# Point mutations in a minibinder against methylated-DNA--protein-cysteine methyltransferase

A phenylalanine in a loop marked the binding site on the target, the DNA repair protein methylated-DNA--protein-cysteine methyltransferase from Pseudomonadota. The site also included a helix bearing both hydrophobic and charged side chains. Variants of an 80-residue minibinder were each compared with the template, the best design up to that point. Binding was never measured, and all structures and outcomes came from computational prediction.

Target sequence: MSETSTKTSEPCVYQYLASPLGKLTLVASDSALHSILWPDVLQTSKAMKKILALEPSKNHPVCSRTALQLNQYFRGERISFEIPLVLKGTAFQKEAWEVLMDIPYGCTLSYQEQAIRIGGKEKVRAVGRANGANPIPIIVPCHRVLGKFGALTGFAGGLKTKAYLLELESTR

Starting binder sequence: SEEADRRLLAEADRFNDSVQDLFLDAMDAGDADLMRYYIGRLKTLIERMEARGLDKSESAALLRYYFRTFRKLLAAKLAQ

In silico complex, binder last:
Amino acid sequence: MSETSTKTSEPCVYQYLASPLGKLTLVASDSALHSILWPDVLQTSKAMKKILALEPSKNHPVCSRTALQLNQYFRGERISFEIPLVLKGTAFQKEAWEVLMDIPYGCTLSYQEQAIRIGGKEKVRAVGRANGANPIPIIVPCHRVLGKFGALTGFAGGLKTKAYLLELESTR
Amino acid sequence: SEEADRRLLAEADRFNDSVQDLFLDAMDAGDADLMRYYIGRLKTLIERMEARGLDKSESAALLRYYFRTFRKLLAAKLAQ
Repeated sequence: MSETSTKTSEPCVYQYLASPLGKLTLVASDSALHSILWPDVLQTSKAMKKILALEPSKNHPVCSRTALQLNQYFRGERISFEIPLVLKGTAFQKEAWEVLMDIPYGCTLSYQEQAIRIGGKEKVRAVGRANGANPIPIIVPCHRVLGKFGALTGFAGGLKTKAYLLELESTR
Repeated sequence: SEEADRRLLAEADRFNDSVQDLFLDAMDAGDADLMRYYIGRLKTLIERMEARGLDKSESAALLRYYFRTFRKLLAAKLAQ
């Protein structure tokens, strides 16, 4: 059953997480994780100023649970996440992100394979754009999608970060 | 020294910025020798970074990704 939400947005907080990828920013409401932002070097923008206007936290329950599970993931101890998520986007973006969530740890798809699962290979460019707009990277695993011949292309966190995540997932 | 580490990281990043396109162009041209050249450059950089304790960096992870991927592509091409 689908229903158009008429609720006012829940207030969000942000919380930092030190990681092998640098300082990540977690954005959550009381009920769910809304965003993971790449380190400040990649986020010098109007959108980042908007996030920094939110209330900061050091012990928010959703952020702290996310931080715990991300730390376990970076240590190679966790292969799946148990975090409530809110994914805001167009219907097409949500379809693309749903396919991402079906890609198992240590596995990859091509952009063409992802596009086919959404409705056809002509959607490859649109799929790439949707993956780049992913608000919750790592947990919604846009890093698991590769170009032809395994090429690394289009990743909001940068290709070094994408390679790091892929290598982490291929070890053991 | 920290300065030498920064220089090696910058060198790795410059190569990382171009090597995928260069390798794929060589592959499209059927130039196996040039493909081997880029793989060799990756191997040398990876070894230099390991010798300096820089192997856990994201820069090194990308070099290793390219090294593994390009070797698979070359092997597939040679098997044809």

In the starting model, binder residues Q20 and M27 of helix 1 and L73 of helix 3 met the target's F149–L152 loop. Binder E58, A61 and L62 lay along the target's L159–E167 helix, and binder Y65 spanned loop and helix. Salt bridges joined binder D13 to target K160, and binder R64 and R68 to target E167.

## 1. L73→N

L73→N, in binder helix 3, was predicted to be beneficial. The leucine had rested against target F149, whereas the asparagine formed a hydrogen bond to that residue's backbone, and binder T69 came into contact with target G150. Loops often leave backbone groups unpaired, which may explain why a short amide suited this position. The design became the template.

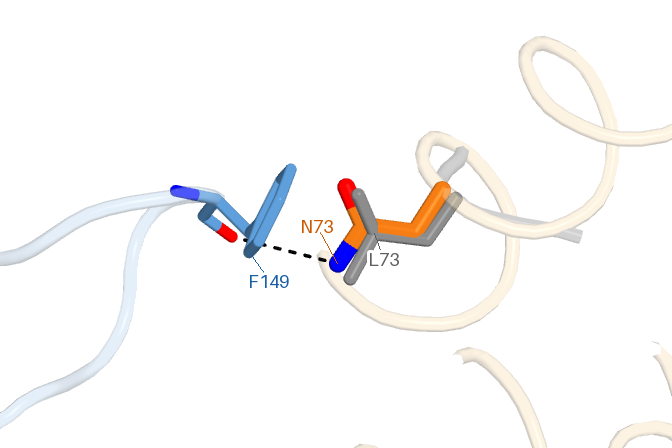
L73→N beside target F149, with the old side chain in gray, the new one in orange and the target in blue. The close-ups each come from a single predicted structure, whose polar contacts are dashed; only those that persist from model to model count as bonds in the text.

## 2. M27→A

M27→A, in helix 1, caused a large predicted loss. The methionine had lain against target F149, but alanine made no lasting contact with the target. Binder N73 also lost its hydrogen bond to F149, although binder Y65 gained packing against target G150. The long nonpolar side chain probably both covered the phenylalanine and helped to position the loop. M27 was retained.

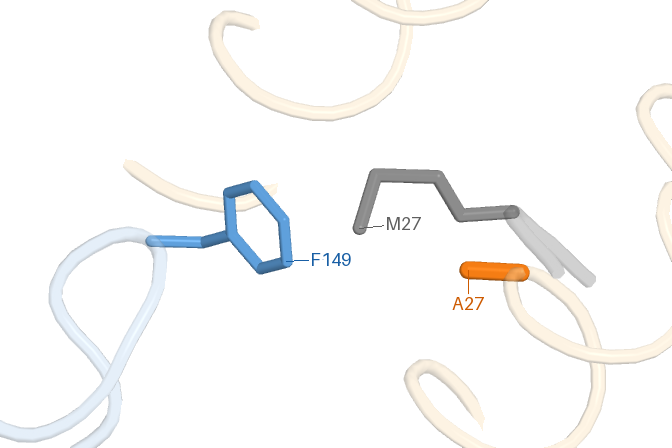
M27→A, shown with target F149.

## 3. Y65→I

Predicted affinity was much lower with Y65→I in helix 3. The tyrosine had hydrogen-bonded to the backbone of target G150 while contacting target L152 and L166. Isoleucine touched target L152 and A163 but gave up G150 and L166. Elsewhere, binder Y66 met target L152, and binder A61 parted from target Y164. A short aliphatic side chain apparently could not replace the reach and hydrogen bonding of tyrosine, and the mutation was dropped.

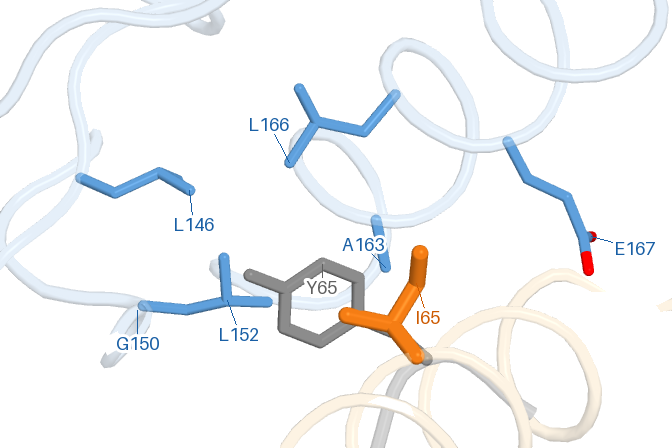
Y65→I among target L146, G150, L152, A163, L166 and E167.

## 4. N73→H

N73→H, in helix 3, was predicted to be strongly deleterious. Histidine kept the hydrogen bond to the backbone of target F149 and also leaned on that residue, but binder T69 lost contact with target G150. The hydrogen bond alone was therefore insufficient, and the bulkier ring may have kept the neighbouring helical turn away from the loop. The template kept N73.

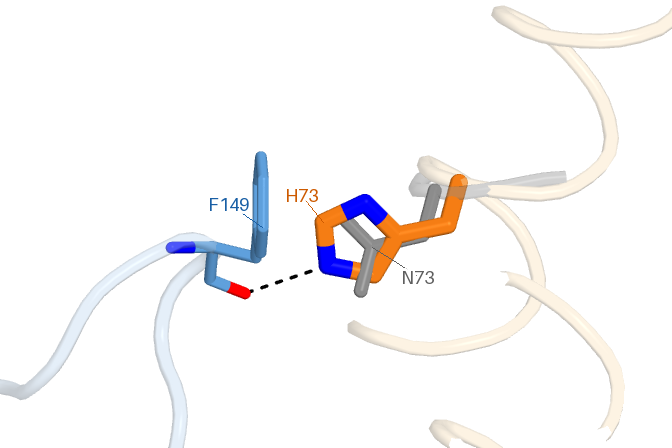
N73→H next to target F149.

## 5. L62→E

L62→E, in helix 3, lowered predicted affinity. The leucine had fitted against target L159, K160 and A163, of which glutamate failed to keep L159. Binder R64 lost its salt bridge to target E167, while binder Y65 and Y66 gained contacts with target E167 and L152, respectively. The glutamate formed no salt bridge with K160, so its charge was probably poorly compensated on this largely nonpolar patch. The mutation was not carried forward.

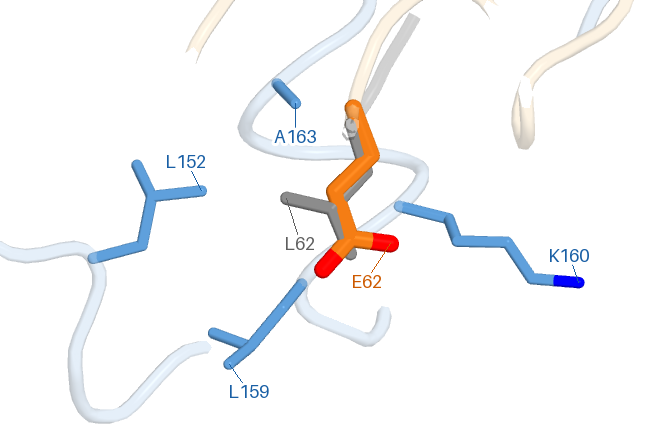
L62→E with target L152, L159, K160 and A163.

## 6. Q20→M

A predicted loss followed Q20→M in helix 1. The glutamine had contacted target A151 and hydrogen-bonded to the backbone of target L152. Methionine preserved only the A151 contact, and binder T69 separated from target G150. Because the two side chains are similar in length, the missing amide was the likely cause. Q20 stayed in the template.

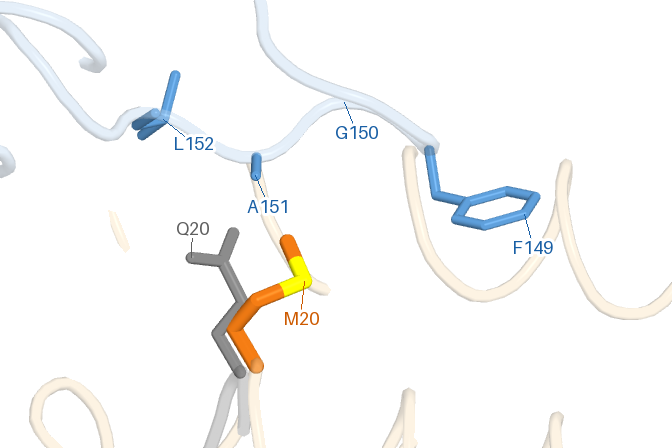
Q20→M alongside target F149, G150, A151 and L152.

## 7. Q20→A

Q20→A, at the same position, produced a large predicted loss and was set aside. Alanine kept neither the contact with target A151 nor the hydrogen bond to target L152. Together with the milder result for methionine, this suggested that glutamine contributed both through its length, which reached the loop, and through its polar tip.

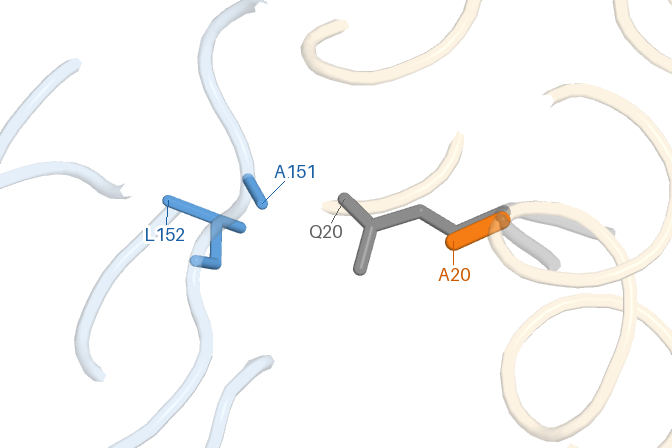
Q20→A, shown with target A151 and L152.

## 8. N73→V

N73→V, in helix 3, was predicted to be deleterious. The hydrogen bond to the backbone of target F149 disappeared, and valine only grazed that residue. Although close to asparagine in size, valine has no polar side-chain group, and it seemed to offer little packing in exchange. The template was unchanged.

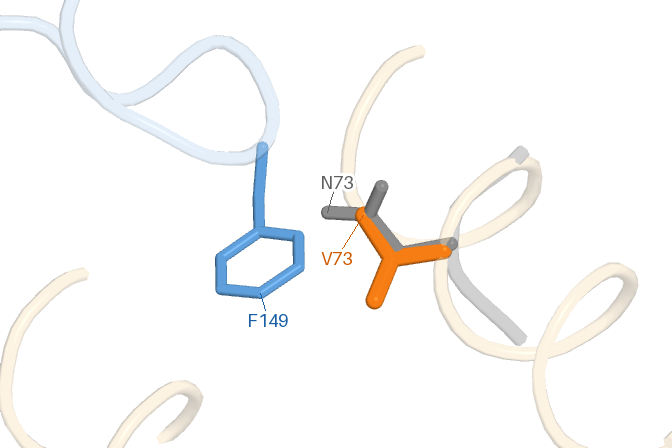
N73→V near target F149.

## 9. L62→I

With L62→I in helix 3, predicted affinity fell sharply. Leucine had contacted target L159, K160 and A163, but the mutant could not be placed reliably on the target, so no new contacts were available to explain the result. Isoleucine is similarly hydrophobic but branches closer to the backbone. Taken with the glutamate design, this implied that the position depended on shape as well as nonpolar character. L62 was retained.

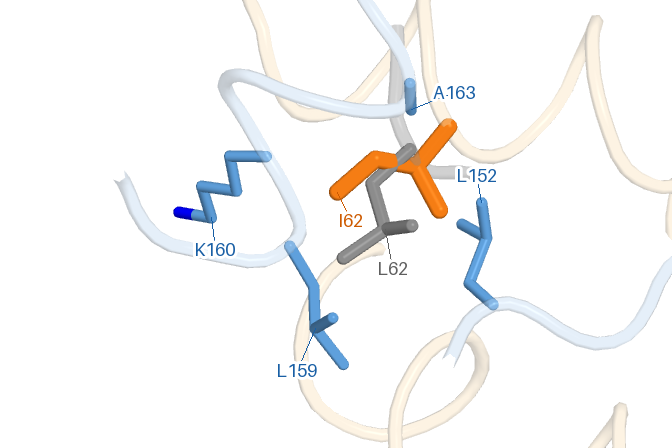
L62→I with target L152, L159, K160 and A163.

## 10. L24→F

L24→F, in helix 1, gave a predicted gain. The leucine had made only marginal contact with target F149, whereas phenylalanine settled against both F149 and target A151. The larger aromatic side chain probably filled space over the loop between binder Q20 and M27, extending the nonpolar surface that faced F149. This design, which also carried N73, became the template.

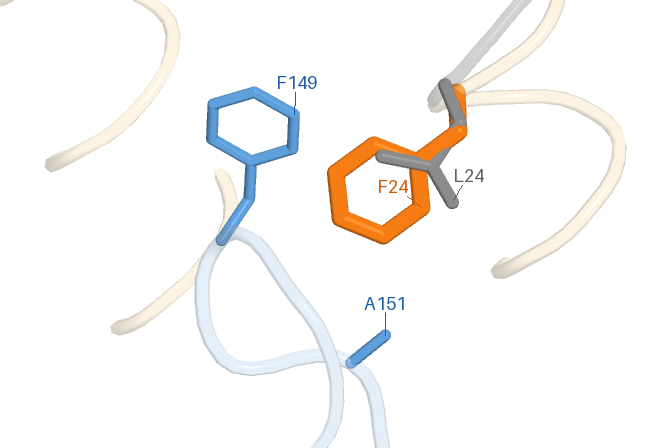
L24→F beside target F149 and A151.

## 11. L34→R

Predicted affinity was higher with L34→R in helix 2. Neither leucine nor arginine made a persistent contact with the target, so the interface did not explain the gain. A charged residue may have suited this part of the binder's own surface better, but that remained conjecture. R34 joined F24 and N73 in the template.

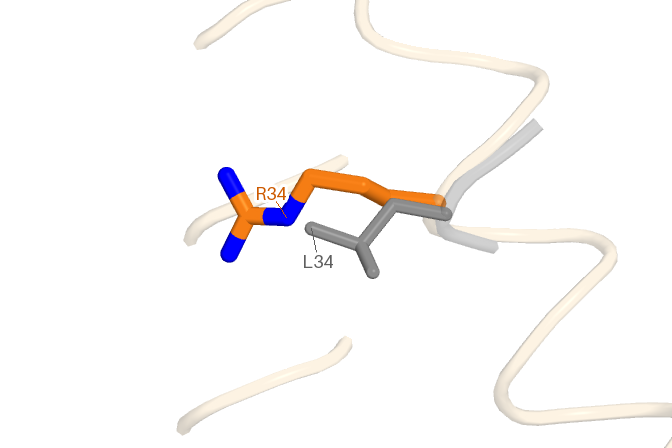
L34→R, with no target residue close enough to be drawn.

## 12. A4→E

A4→E, near the start of helix 1, was predicted to be neutral. The position had no stable contact with the target before or after the mutation, consistent with an added charge that had no partner across the interface. The template kept A4.

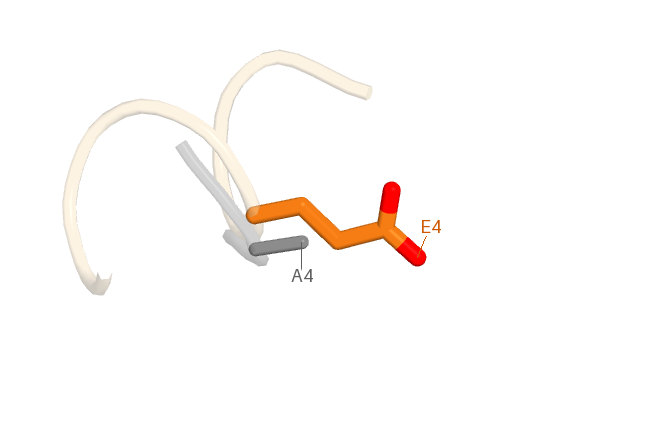
A4→E, with no target residue near enough to appear.

## 13. N73→M

N73→M, in helix 3, led to much lower predicted affinity. Methionine lay against target F149 in place of the backbone hydrogen bond. Packing was also lost between binder Q20 and target L152, binder F24 and target F149, and binder T69 and target G150. The long side chain appeared to unsettle the fit along the loop. Leucine and histidine had likewise lacked the T69 contact, suggesting limited room at position 73. The mutation was discarded.

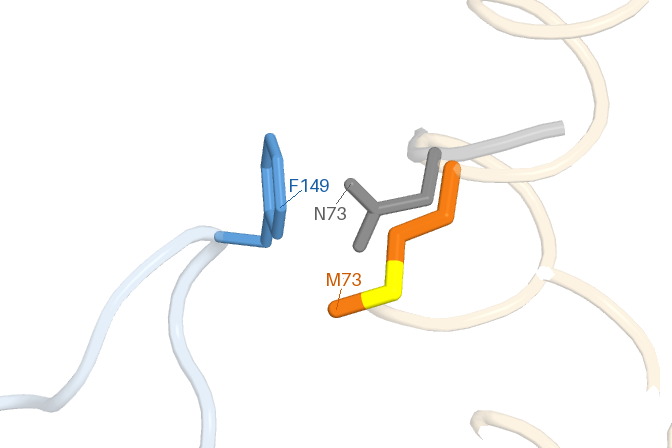
N73→M next to target F149.

## 14. S59→W

S59→W, in helix 3, was predicted to be deleterious. Serine had only brushed target K160, and tryptophan made fuller contact with it, so the contacts alone did not account for the loss. K160 was already engaged by binder D13, E58 and L62, and a bulky ring may have crowded that arrangement. S59 remained in the template.

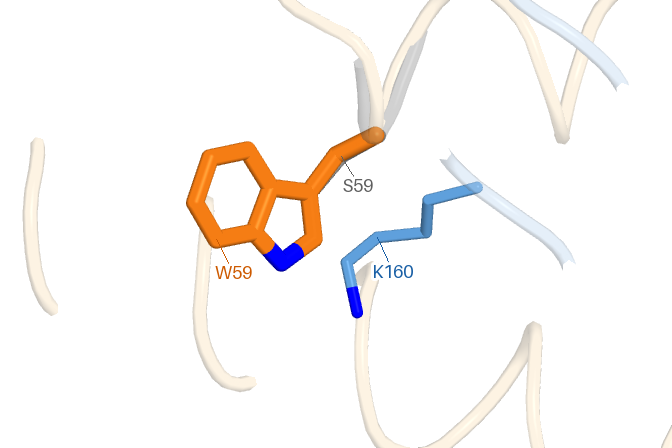
S59→W beside target K160.

## 15. E58→Q

E58→Q, in helix 3, left predicted affinity essentially unchanged. Like glutamate, glutamine contacted target L21, K160 and Y164 and hydrogen-bonded to the side chain of target T161, but it lacked the bond to the T161 backbone. Neither that bond nor the negative charge seemed to contribute much on balance. The mutation was not adopted.

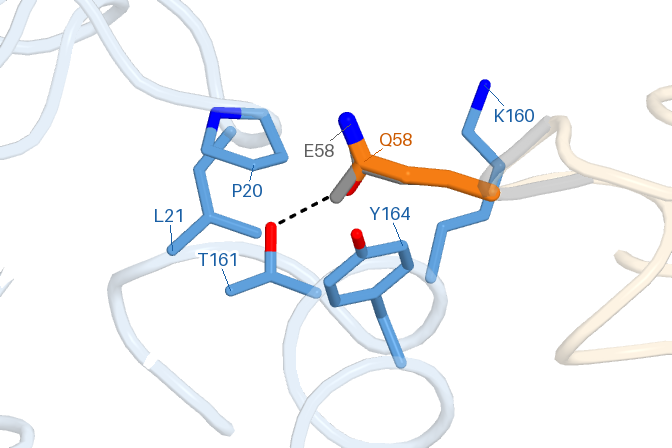
E58→Q among target P20, L21, K160, T161 and Y164.

## 16. E58→I

E58→I, at the same position, was predicted to be neutral. Isoleucine stayed against target K160 and Y164 but lost the contact with target L21 and all hydrogen bonding to target T161. Those polar interactions may have been worth little in competition with water, leaving the packing shared by glutamate, glutamine and isoleucine as the useful part. The template kept E58.

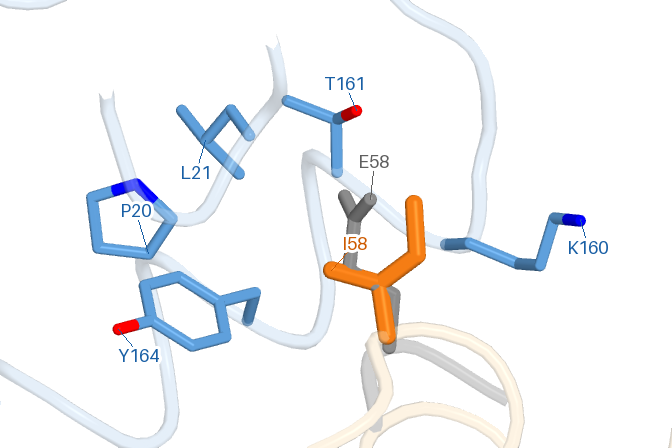
E58→I among target P20, L21, K160, T161 and Y164.

## Final design and preferences of the target

Design 11 was the best overall. It combined L24→F, L34→R and L73→N, its interface was modelled with confidence, and its predicted affinity was much higher than that of the starting binder.

Final binder sequence: SEEADRRLLAEADRFNDSVQDLFFDAMDAGDADRMRYYIGRLKTLIERMEARGLDKSESAALLRYYFRTFRKNLAAKLAQ

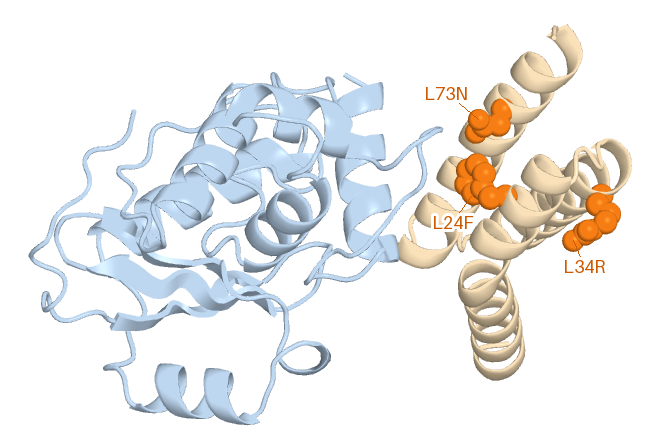
The final complex, with the target in pale blue, the binder in pale orange and the side chains that differ from the start as orange spheres.

At the target's F149–L152 loop, the predictions favored hydrogen bonds to the backbone combined with nonpolar cover for the side chains. The bonds came from a long amide at binder position 20, a tyrosine at 65 and a compact amide at 73. The cover came from an aromatic ring at 24 and a methionine at 27, both against target F149.

Along the target helix, the predictions favored leucine at binder position 62, while position 58 accepted charged, polar or aliphatic side chains. Binder D13, R64 and R68 supplied salt bridges to target K160 and E167, but were never mutated to test their worth. Away from the interface, arginine was preferred to leucine at binder position 34 for reasons the contacts did not reveal.

The binder changes to avoid, according to the predictions, were truncation at 20 or 27, loss of side-chain hydrogen bonding at 20, 65 or 73, a negative charge or β-branching at 62, and added bulk at 59 or 73.